Changing a nanobody against a GIY-YIG domain protein

The target is a GIY-YIG domain-containing protein from Alphaproteobacteria.

Target sequence: MNSLISWKGPFQLSKLYENRIPFGPGVYRLLSDANDPNSVVYIGAAANLRHEYQREVEVHAQVRMAKASAFAFAETPFANDQAVKLIESYRRRHGRKPLLNSGF

Starting nanobody, numbered sequentially along the chain: QVQLQESGGGLVQAGGSLRLSCATSTHLSRILYMAWFRQAPGKEREFVAVLDGLDGSTDYANSVKNRFTISRDNAKNTVYLQMNSLKPEDTAVYYCAAFYRSRSGGLRSLFKNWGQGTQVTVSS

Structure prediction before any mutation:
């Protein structure tokens, strides 16, 4: 439950939706299923949300087996700090980091 | 930035085999996807094979399925493309690509890097 953040999306990773993503800083979630809000596979921070969305769209287009298929976001000037908190909250609820946040 | 160096290309007769190598400048555990693409003269670059760095799963273009195998050696930070039963249609420049997240301006961003390519020529 994300009671403190008003998430926008999710948007399928497609060029059709890129103009819905603002240029400013924020936090984002990658989902493996746009229709399942629990299918979070990555939580990150971006200085420019649209540029990060465009990069994710490129990977999705080039890698058929890519885990991420959708992108949800929230604008914030405190993106890095908020992403850390969101990852920790996820870890507390699920006993692990999101799938694509592991390995580092 | 992840640097990629392909090797192992060359001239081979149809039905033959080659193994391409892609050495990376970082641990493979830091890379989301390692992939091979190829580009024949006058054609667009096309997907060949991909390996998921996290769970080890693989996928292939239909045209190379059951003939090509992507694999890795984590100790050498190297990804391979074993190409068997080669056909003249496989003639192309083969590119290694890495999809990874790294810090840029204090935040993690997604990057895609390409190697310079290695030529494979399959004679009939």
């Amino acid at each position: 439950m994300n009671s403190l953040i008003s998430w926008k999306g999710p948007f399928q990773l497609s060029k059709l939706y890129e103009n819905r993503i603002p240029f400013g800083p924020g936090v984002y979630r990658l989902l493996s299923d746009a229709n399942d809000p629990n299918s979070v596979v990555y939580i990150g921070a971006a200085a420019n949300l649209r540029h990060e969305y465009q990069r994710e769209v490129e990977v999705h287009a080039q890698v058929r087996m890519a885990k991420a298929s959708a992108f949800a976001f929230a604008e914030t000037p405190f993106a890095n700090d908020q992403a850390v908190k969101l990852i920790e909250s996820y870890r507390r609820r699920h006993g692990r980091k999101p799938l694509l946040n592991s390995g580092f | 930035q992840v640097q990629l160096q392909e090797s192992g290309g060359g001239l081979v007769q149809a039905g033959g085999s080659l193994r391409l190598s892609c050495a990376t400048s970082t641990h493979l555990s830091r890379i989301l996807y390692m992939a091979w693409f190829r580009q024949a003269p006058g054609k667009e670059r096309e997907f060949v094979a991909v390996l998921d760095g996290l769970d080890g799963s693989t996928d292939y273009a239909n045209s190379v399925k059951n003939r090509f195998t992507i694999s890795r050696d984590n100790a050498k930070n190297t990804v391979y493309l074993q190409m068997n039963s080669l056909k003249p249609e496989d003639t192309a420049v083969y590119y290694c690509a890495a999809f990874y997240r790294s810090r840029s301006g204090g935040l993690r961003s997604l990057f895609k890097n390409w190697g310079q390519g290695t030529q494979v020529t399959v004679s009939s």

Every structure and binding effect described here is computed, not measured.

Q: The binder's Arg101, in CDR3, lies against the target's Tyr42 and forms a salt bridge with its Glu56. What does R101Y do?

A: It is predicted to impair binding, so the starting design remains the running best. The mutant has no reliable pose, but tyrosine cannot replace the positive charge facing Glu56, which may be the problem.

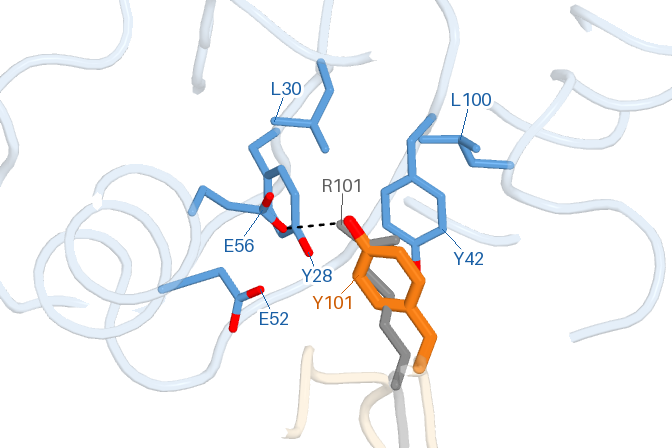
R101Y near the target's Tyr42 and Glu56, with the old side chain in gray, the new one in orange and target residues in blue. Each close-up shows one of several predicted models, with close polar atoms joined by dashes; the text goes by what most predictions agree on, which may be fewer bonds.

Q: In CDR2, Asp52 pairs with the target's Lys67, while Asp59 pairs with its Arg64 and touches Met65. In CDR3, Leu110 rests on the target's Arg55, Glu56 and Val59, with a backbone hydrogen bond to Glu52. How does D52K/D59P/L110Y fare?

A: The calculation strongly disfavors it and finds no dependable pose. Removing acids that face positive target residues is plausibly costly, though the three changes cannot be separated here.

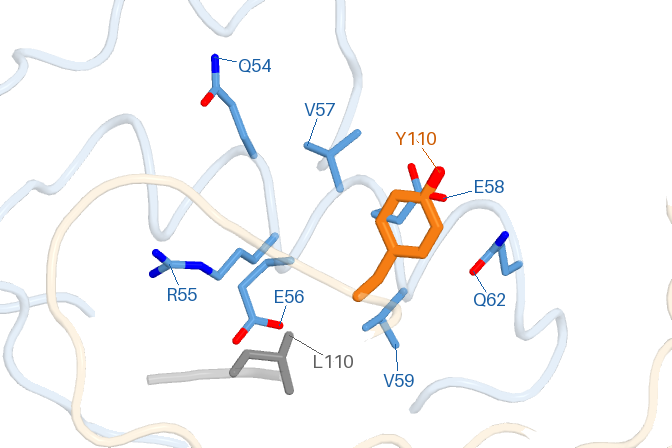
L110Y, overlaid on the earlier design's pose, near the target's Arg55, Glu56 and Val59.

Q: The binder's Asp55 also pairs with the target's Lys67. What if it changes along with Arg101 and Leu110, in D55M/R101G/L110I?

A: This is expected to hurt badly, and the pose is again uncertain. The charges at binder positions 55 and 101 are both gone, but no single change can be blamed.

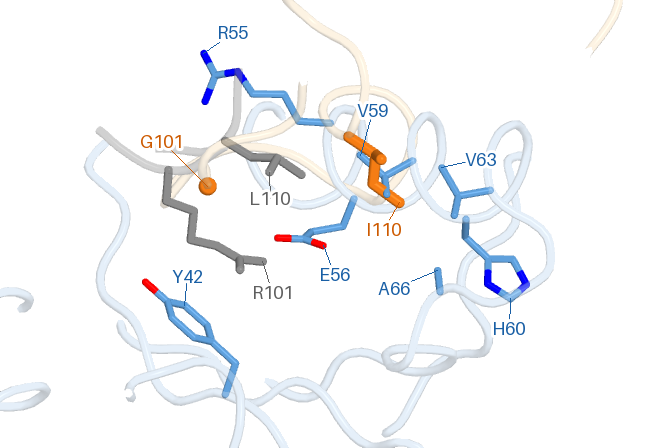
L110I and R101G, overlaid on the earlier design's pose, near the target's Tyr42, Arg55, Glu56 and Val59.

Q: What about L110Y alone, where the binder's leucine lies against the target helix bearing Arg55, Glu56 and Val59?

A: Binding is predicted to diminish sharply. With no trustworthy pose, the reason is a guess: an aromatic ring may be too bulky so close to the helix.

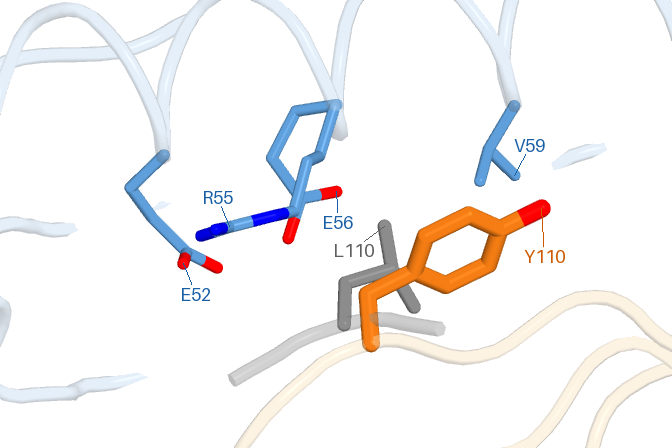
L110Y beside the target's Glu52, Arg55, Glu56 and Val59.

Q: Ser57, in CDR2, only grazes the target's Met65. What comes of S57R?

A: It is predicted to improve binding and becomes the running best. The arginine sits near the target's Lys67, a like charge, so its own contacts do not explain the gain. The binder's Leu54 now touches Lys67, which might contribute.

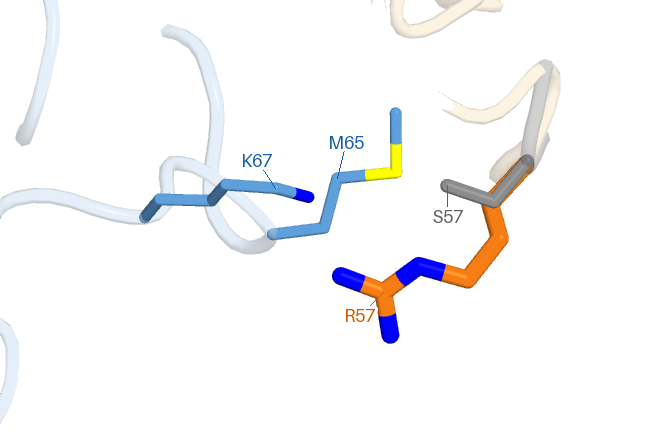
S57R with the target's Met65 and Lys67.

Q: The binder's Gly53 and Phe111 make no lasting contact, and its Arg108 just brushes the target's Tyr28, Tyr42, Ala45 and Phe104. What is the effect of G53V/R108S/F111K?

A: The calculation favors it, and all three changes join the running best. Ser108 nestles against the target's Tyr42, hydrogen-bonds to it, and makes a backbone-to-backbone bond with Ala45. Val53 and Lys111 stay off the target. Elsewhere, Arg57 now lies on the target's Met65 and bonds to its backbone, while Leu54 loses the target's Lys67 and Leu107 loses its Asn80. A small serine may let CDR3 settle closer, but these changes are not tested separately.

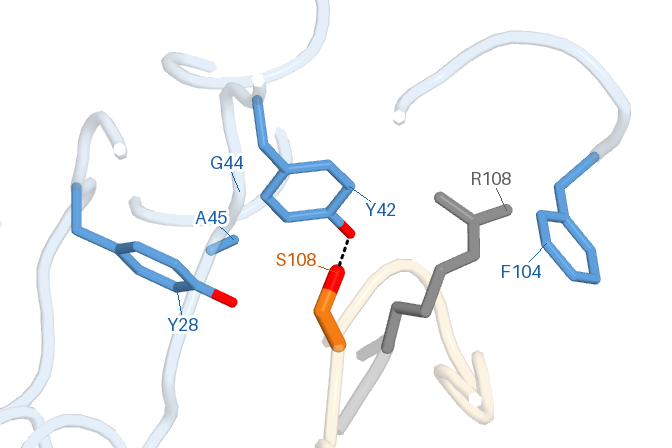
R108S among the target's Tyr28, Tyr42, Ala45 and Phe104.

Q: Leu107, in CDR3, now sits on the target's Ala45 and Ala46. How does L107F compare?

A: It is predicted to boost binding and is carried forward. The ring reaches the target's Ala47 and Asn80 as well, and the backbone of the binder's Gly105 gains a hydrogen bond to Asn80. Small alanine side chains probably leave a shallow surface that a flat ring covers well.

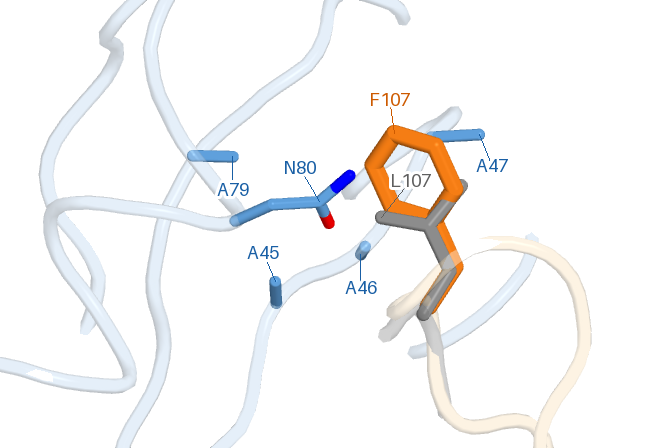
L107F over the target's Ala45, Ala46, Ala47 and Asn80.

Q: The binder's Val50 has been in contact with the target's Val63 and Met65, and its Asp52 touches Met65 and pairs with Lys67. Its Lys112 forms a salt bridge with the target's Glu58 and a hydrogen bond with Gln62. What happens with V50A/D52S/K112F?

A: A large loss of binding is predicted. Ala50 hardly reaches the target's Met65, Ser52 keeps Met65 but loses the salt bridge, and Phe112 merely leans on Glu58. The lost charge pairs and thinner packing could each contribute.

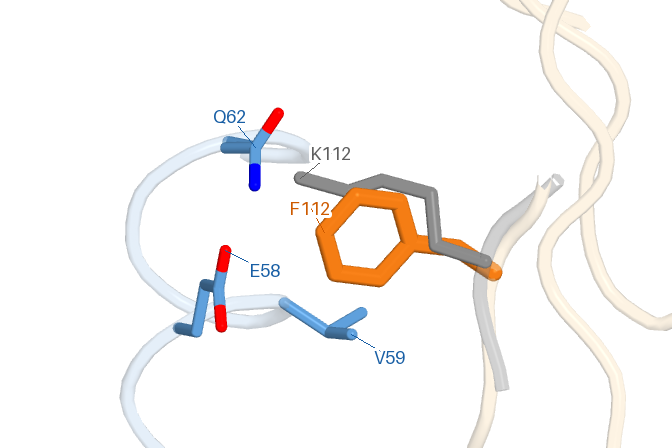
K112F near the target's Glu58, Val59 and Gln62.

Q: Tyr33, in CDR1, packs against the target's Val63 and Ala66 and hydrogen-bonds to the backbone of Lys67. What does Y33R bring?

A: The calculation disfavors it heavily. Arginine only skims the target's Val59 and the loop from Val63 to Lys67, and the binder's Arg57 loses its bond to that loop. A flexible, charged chain seems a poor substitute for the ring, despite new contacts elsewhere.

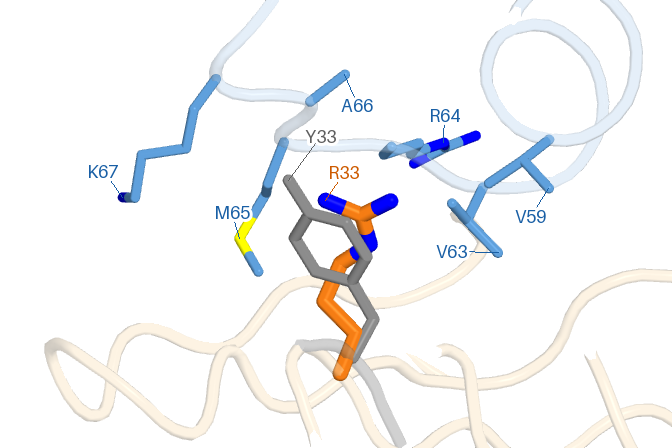
Y33R beside the target's loop from Val63 to Lys67.

Q: D52E lengthens the binder acid that touches the target's Met65 and pairs with its Lys67. Does length matter?

A: The change is expected to hurt. Glutamate keeps the salt bridge but no longer rests on Met65, suggesting that the shorter aspartate fits better.

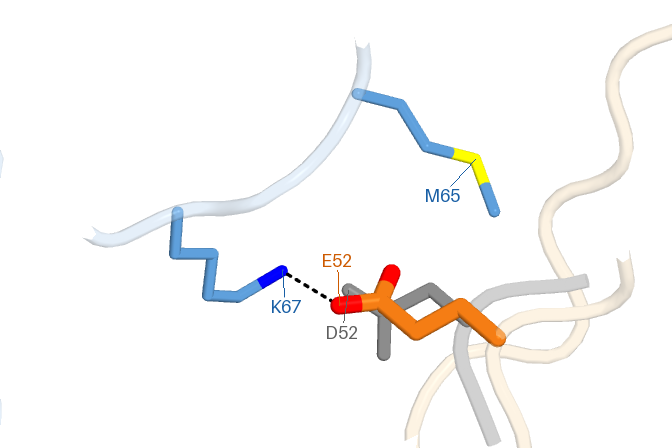
D52E with the target's Met65 and Lys67.

Q: The binder's Phe107 covers the target's Ala45, Ala46, Ala47 and Asn80. What does the larger ring of F107W do?

A: Predicted binding is essentially unchanged, so phenylalanine stays. Tryptophan extends to the target's Pro25 and Ala79, so there appears to be room, but the extra coverage brings no evident benefit.

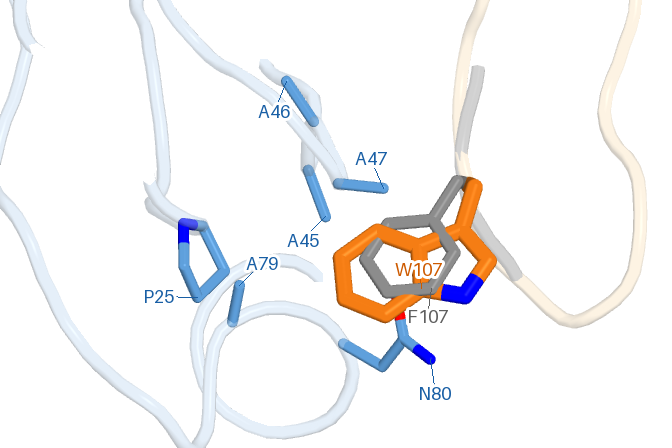
F107W near the target's Pro25, Ala45 to Ala47, Ala79 and Asn80.

Q: The binder's Leu110 still touches the target's Arg55, Glu56 and Val59, with its backbone bonded to Glu52. How does L110A turn out?

A: It is predicted to improve binding, making it the running best. Alanine keeps the backbone bond and the Arg55 contact but gives up Glu56 and Val59. The binder's Phe99 now reaches the target's Gln62, Arg101 bonds to its Tyr28, and Ser109 bonds to its Glu52. Less bulk may let the surrounding loop seat better, which would also fit the result with tyrosine.

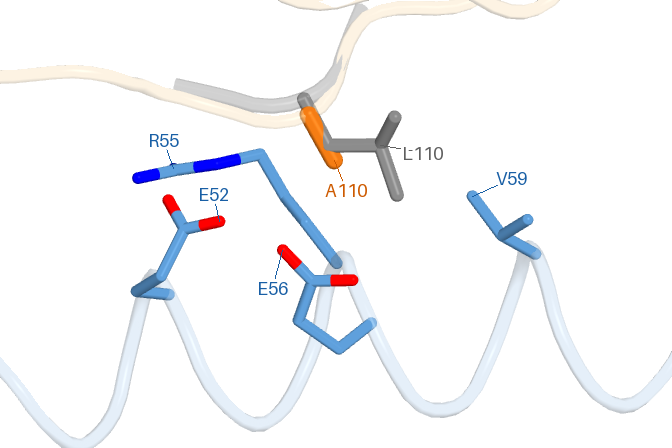
L110A beside the target's Glu52, Arg55, Glu56 and Val59.

Q: Phe99, in CDR3, lies against the target's Val59, Gln62 and Val63. What follows from F99A?

A: Binding is predicted to suffer greatly, and no clear pose emerges. Alanine is probably too small to cover this largely hydrophobic patch.

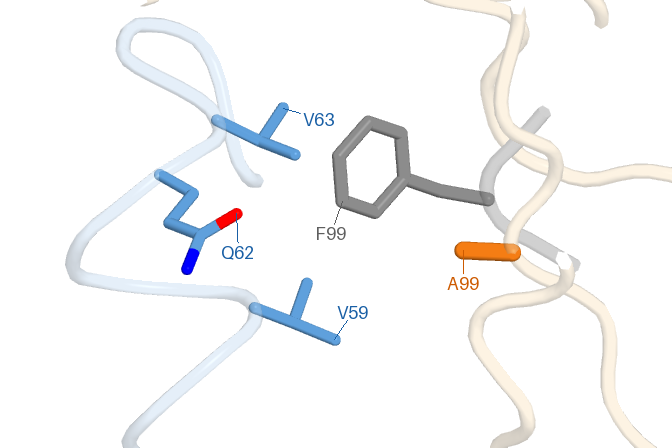
F99A near the target's Val59, Gln62 and Val63.

Q: The binder's Tyr33 bonds to the backbone of the target's Lys67, and Asp52 and Asp55 pair with that lysine's side chain. How does Y33R/D52F/D55Y do?

A: It is strongly disfavored by the calculation, with no reliable pose. Lys67 loses its acidic partners, though Y33R was already very costly alone in an earlier design.

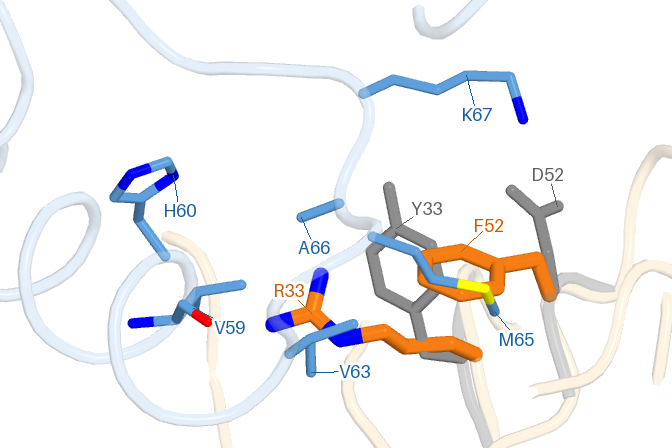
Y33R and D52F, overlaid on the earlier design's pose, near the target's Val63, Met65, Ala66 and Lys67.

Q: What does D55S do by itself, replacing one of the binder acids paired with the target's Lys67?

A: It is predicted to diminish binding. Serine makes no stable contact, and the binder's Arg57 loses its bond to the backbone of the target's Met65. The salt bridge seems useful even with Asp52 present.

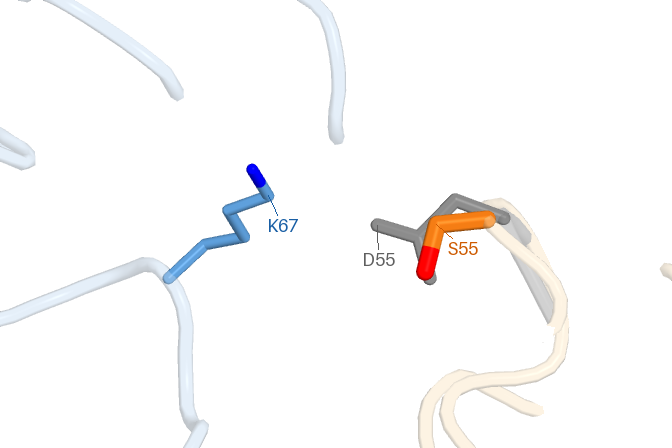
D55S and the target's Lys67.

Q: The binder's Tyr33 rests on the target's Val63 and Ala66 while bonding to the Lys67 backbone. What if only its hydroxyl goes, in Y33F?

A: This is expected to hurt a great deal. The ring keeps its packing and adds the target's Met65, but the hydrogen bond disappears, as does the one from the binder's Arg101 to the target's Tyr28. The hydroxyl probably helps fix the binder in place.

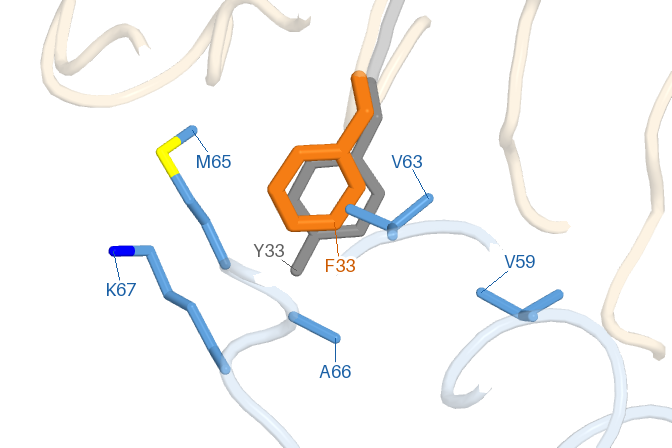
Y33F among the target's Val63, Met65, Ala66 and Lys67.

Q: The binder's Leu51 grazes the target's Met65, Phe99 covers its Val59, Gln62 and Val63, and Phe107 covers Ala45 to Ala47 and Asn80. What is the result of L51I/F99M/F107K?

A: The mutant is predicted to impair binding. Ile51 remains marginal, Met99 keeps only the target's Val59, and Lys107 retains its predecessor's contacts while hydrogen-bonding to Asn80. The binder's Ser108 also loses a bond to the target's Tyr28. Reduced coverage at position 99 is a plausible cause, but it is not isolated.

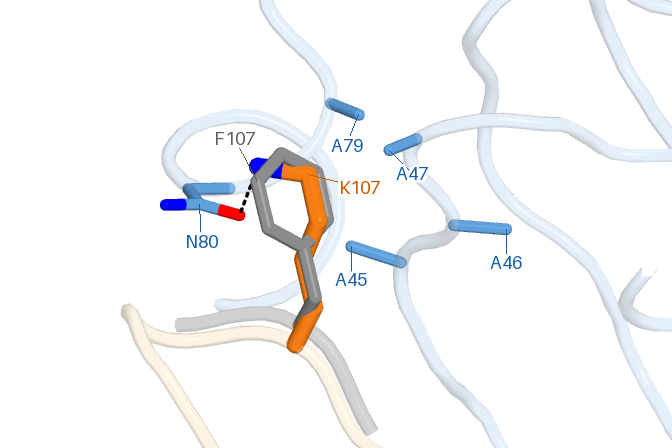
F107K near the target's Ala45, Ala46, Ala47 and Asn80.

Q: The binder's Arg101 now pairs with the target's Glu52 and Glu56, bonds to Tyr28 and lies on Tyr42. What does R101L do?

A: The calculation disfavors it severely and cannot place the binder with confidence. Like tyrosine, leucine could offer packing but no charge, so this acidic site probably needs a positive partner.

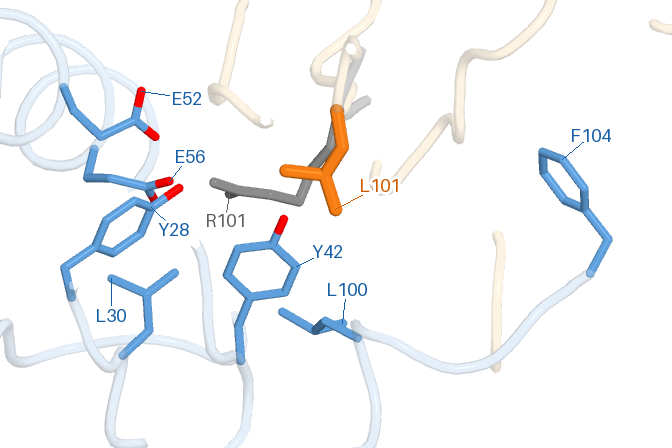
R101L near the target's Tyr28, Tyr42, Glu52 and Glu56.

The best design overall carries G53V/S57R/L107F/R108S/L110A/F111K. It has a confidently modelled interface and is predicted to bind far better than the start.

Final sequence: QVQLQESGGGLVQAGGSLRLSCATSTHLSRILYMAWFRQAPGKEREFVAVLDVLDGRTDYANSVKNRFTISRDNAKNTVYLQMNSLKPEDTAVYYCAAFYRSRSGGFSSAKKNWGQGTQVTVSS

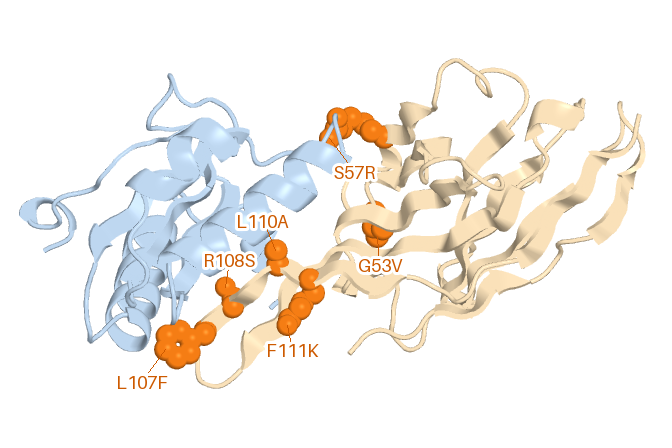
The whole final complex, with the target in pale blue, the binder in pale orange and the side chains that differ from the start as orange spheres.

Along the target's loop from Val63 to Lys67, the predictions favor tyrosine at binder position 33, hydroxyl included, and aspartates at 52 and 55 facing Lys67. Arginine is favored at 57, for unclear reasons. The binder's Asp59 and Lys112 pair with the target's Arg64 and Glu58, though neither is changed alone.

In CDR3, the predictions favor phenylalanine at 99 over the target's valines, arginine at 101 against its glutamates, and an aromatic ring at 107 over its alanines, where tryptophan does no better than phenylalanine. They favor a small residue at 110 and, less certainly, serine at 108. The changes to avoid are those that remove the charge at 55 or 101, lengthen the acid at 52, replace Tyr33, shrink Phe99 or put a bulky ring at 110.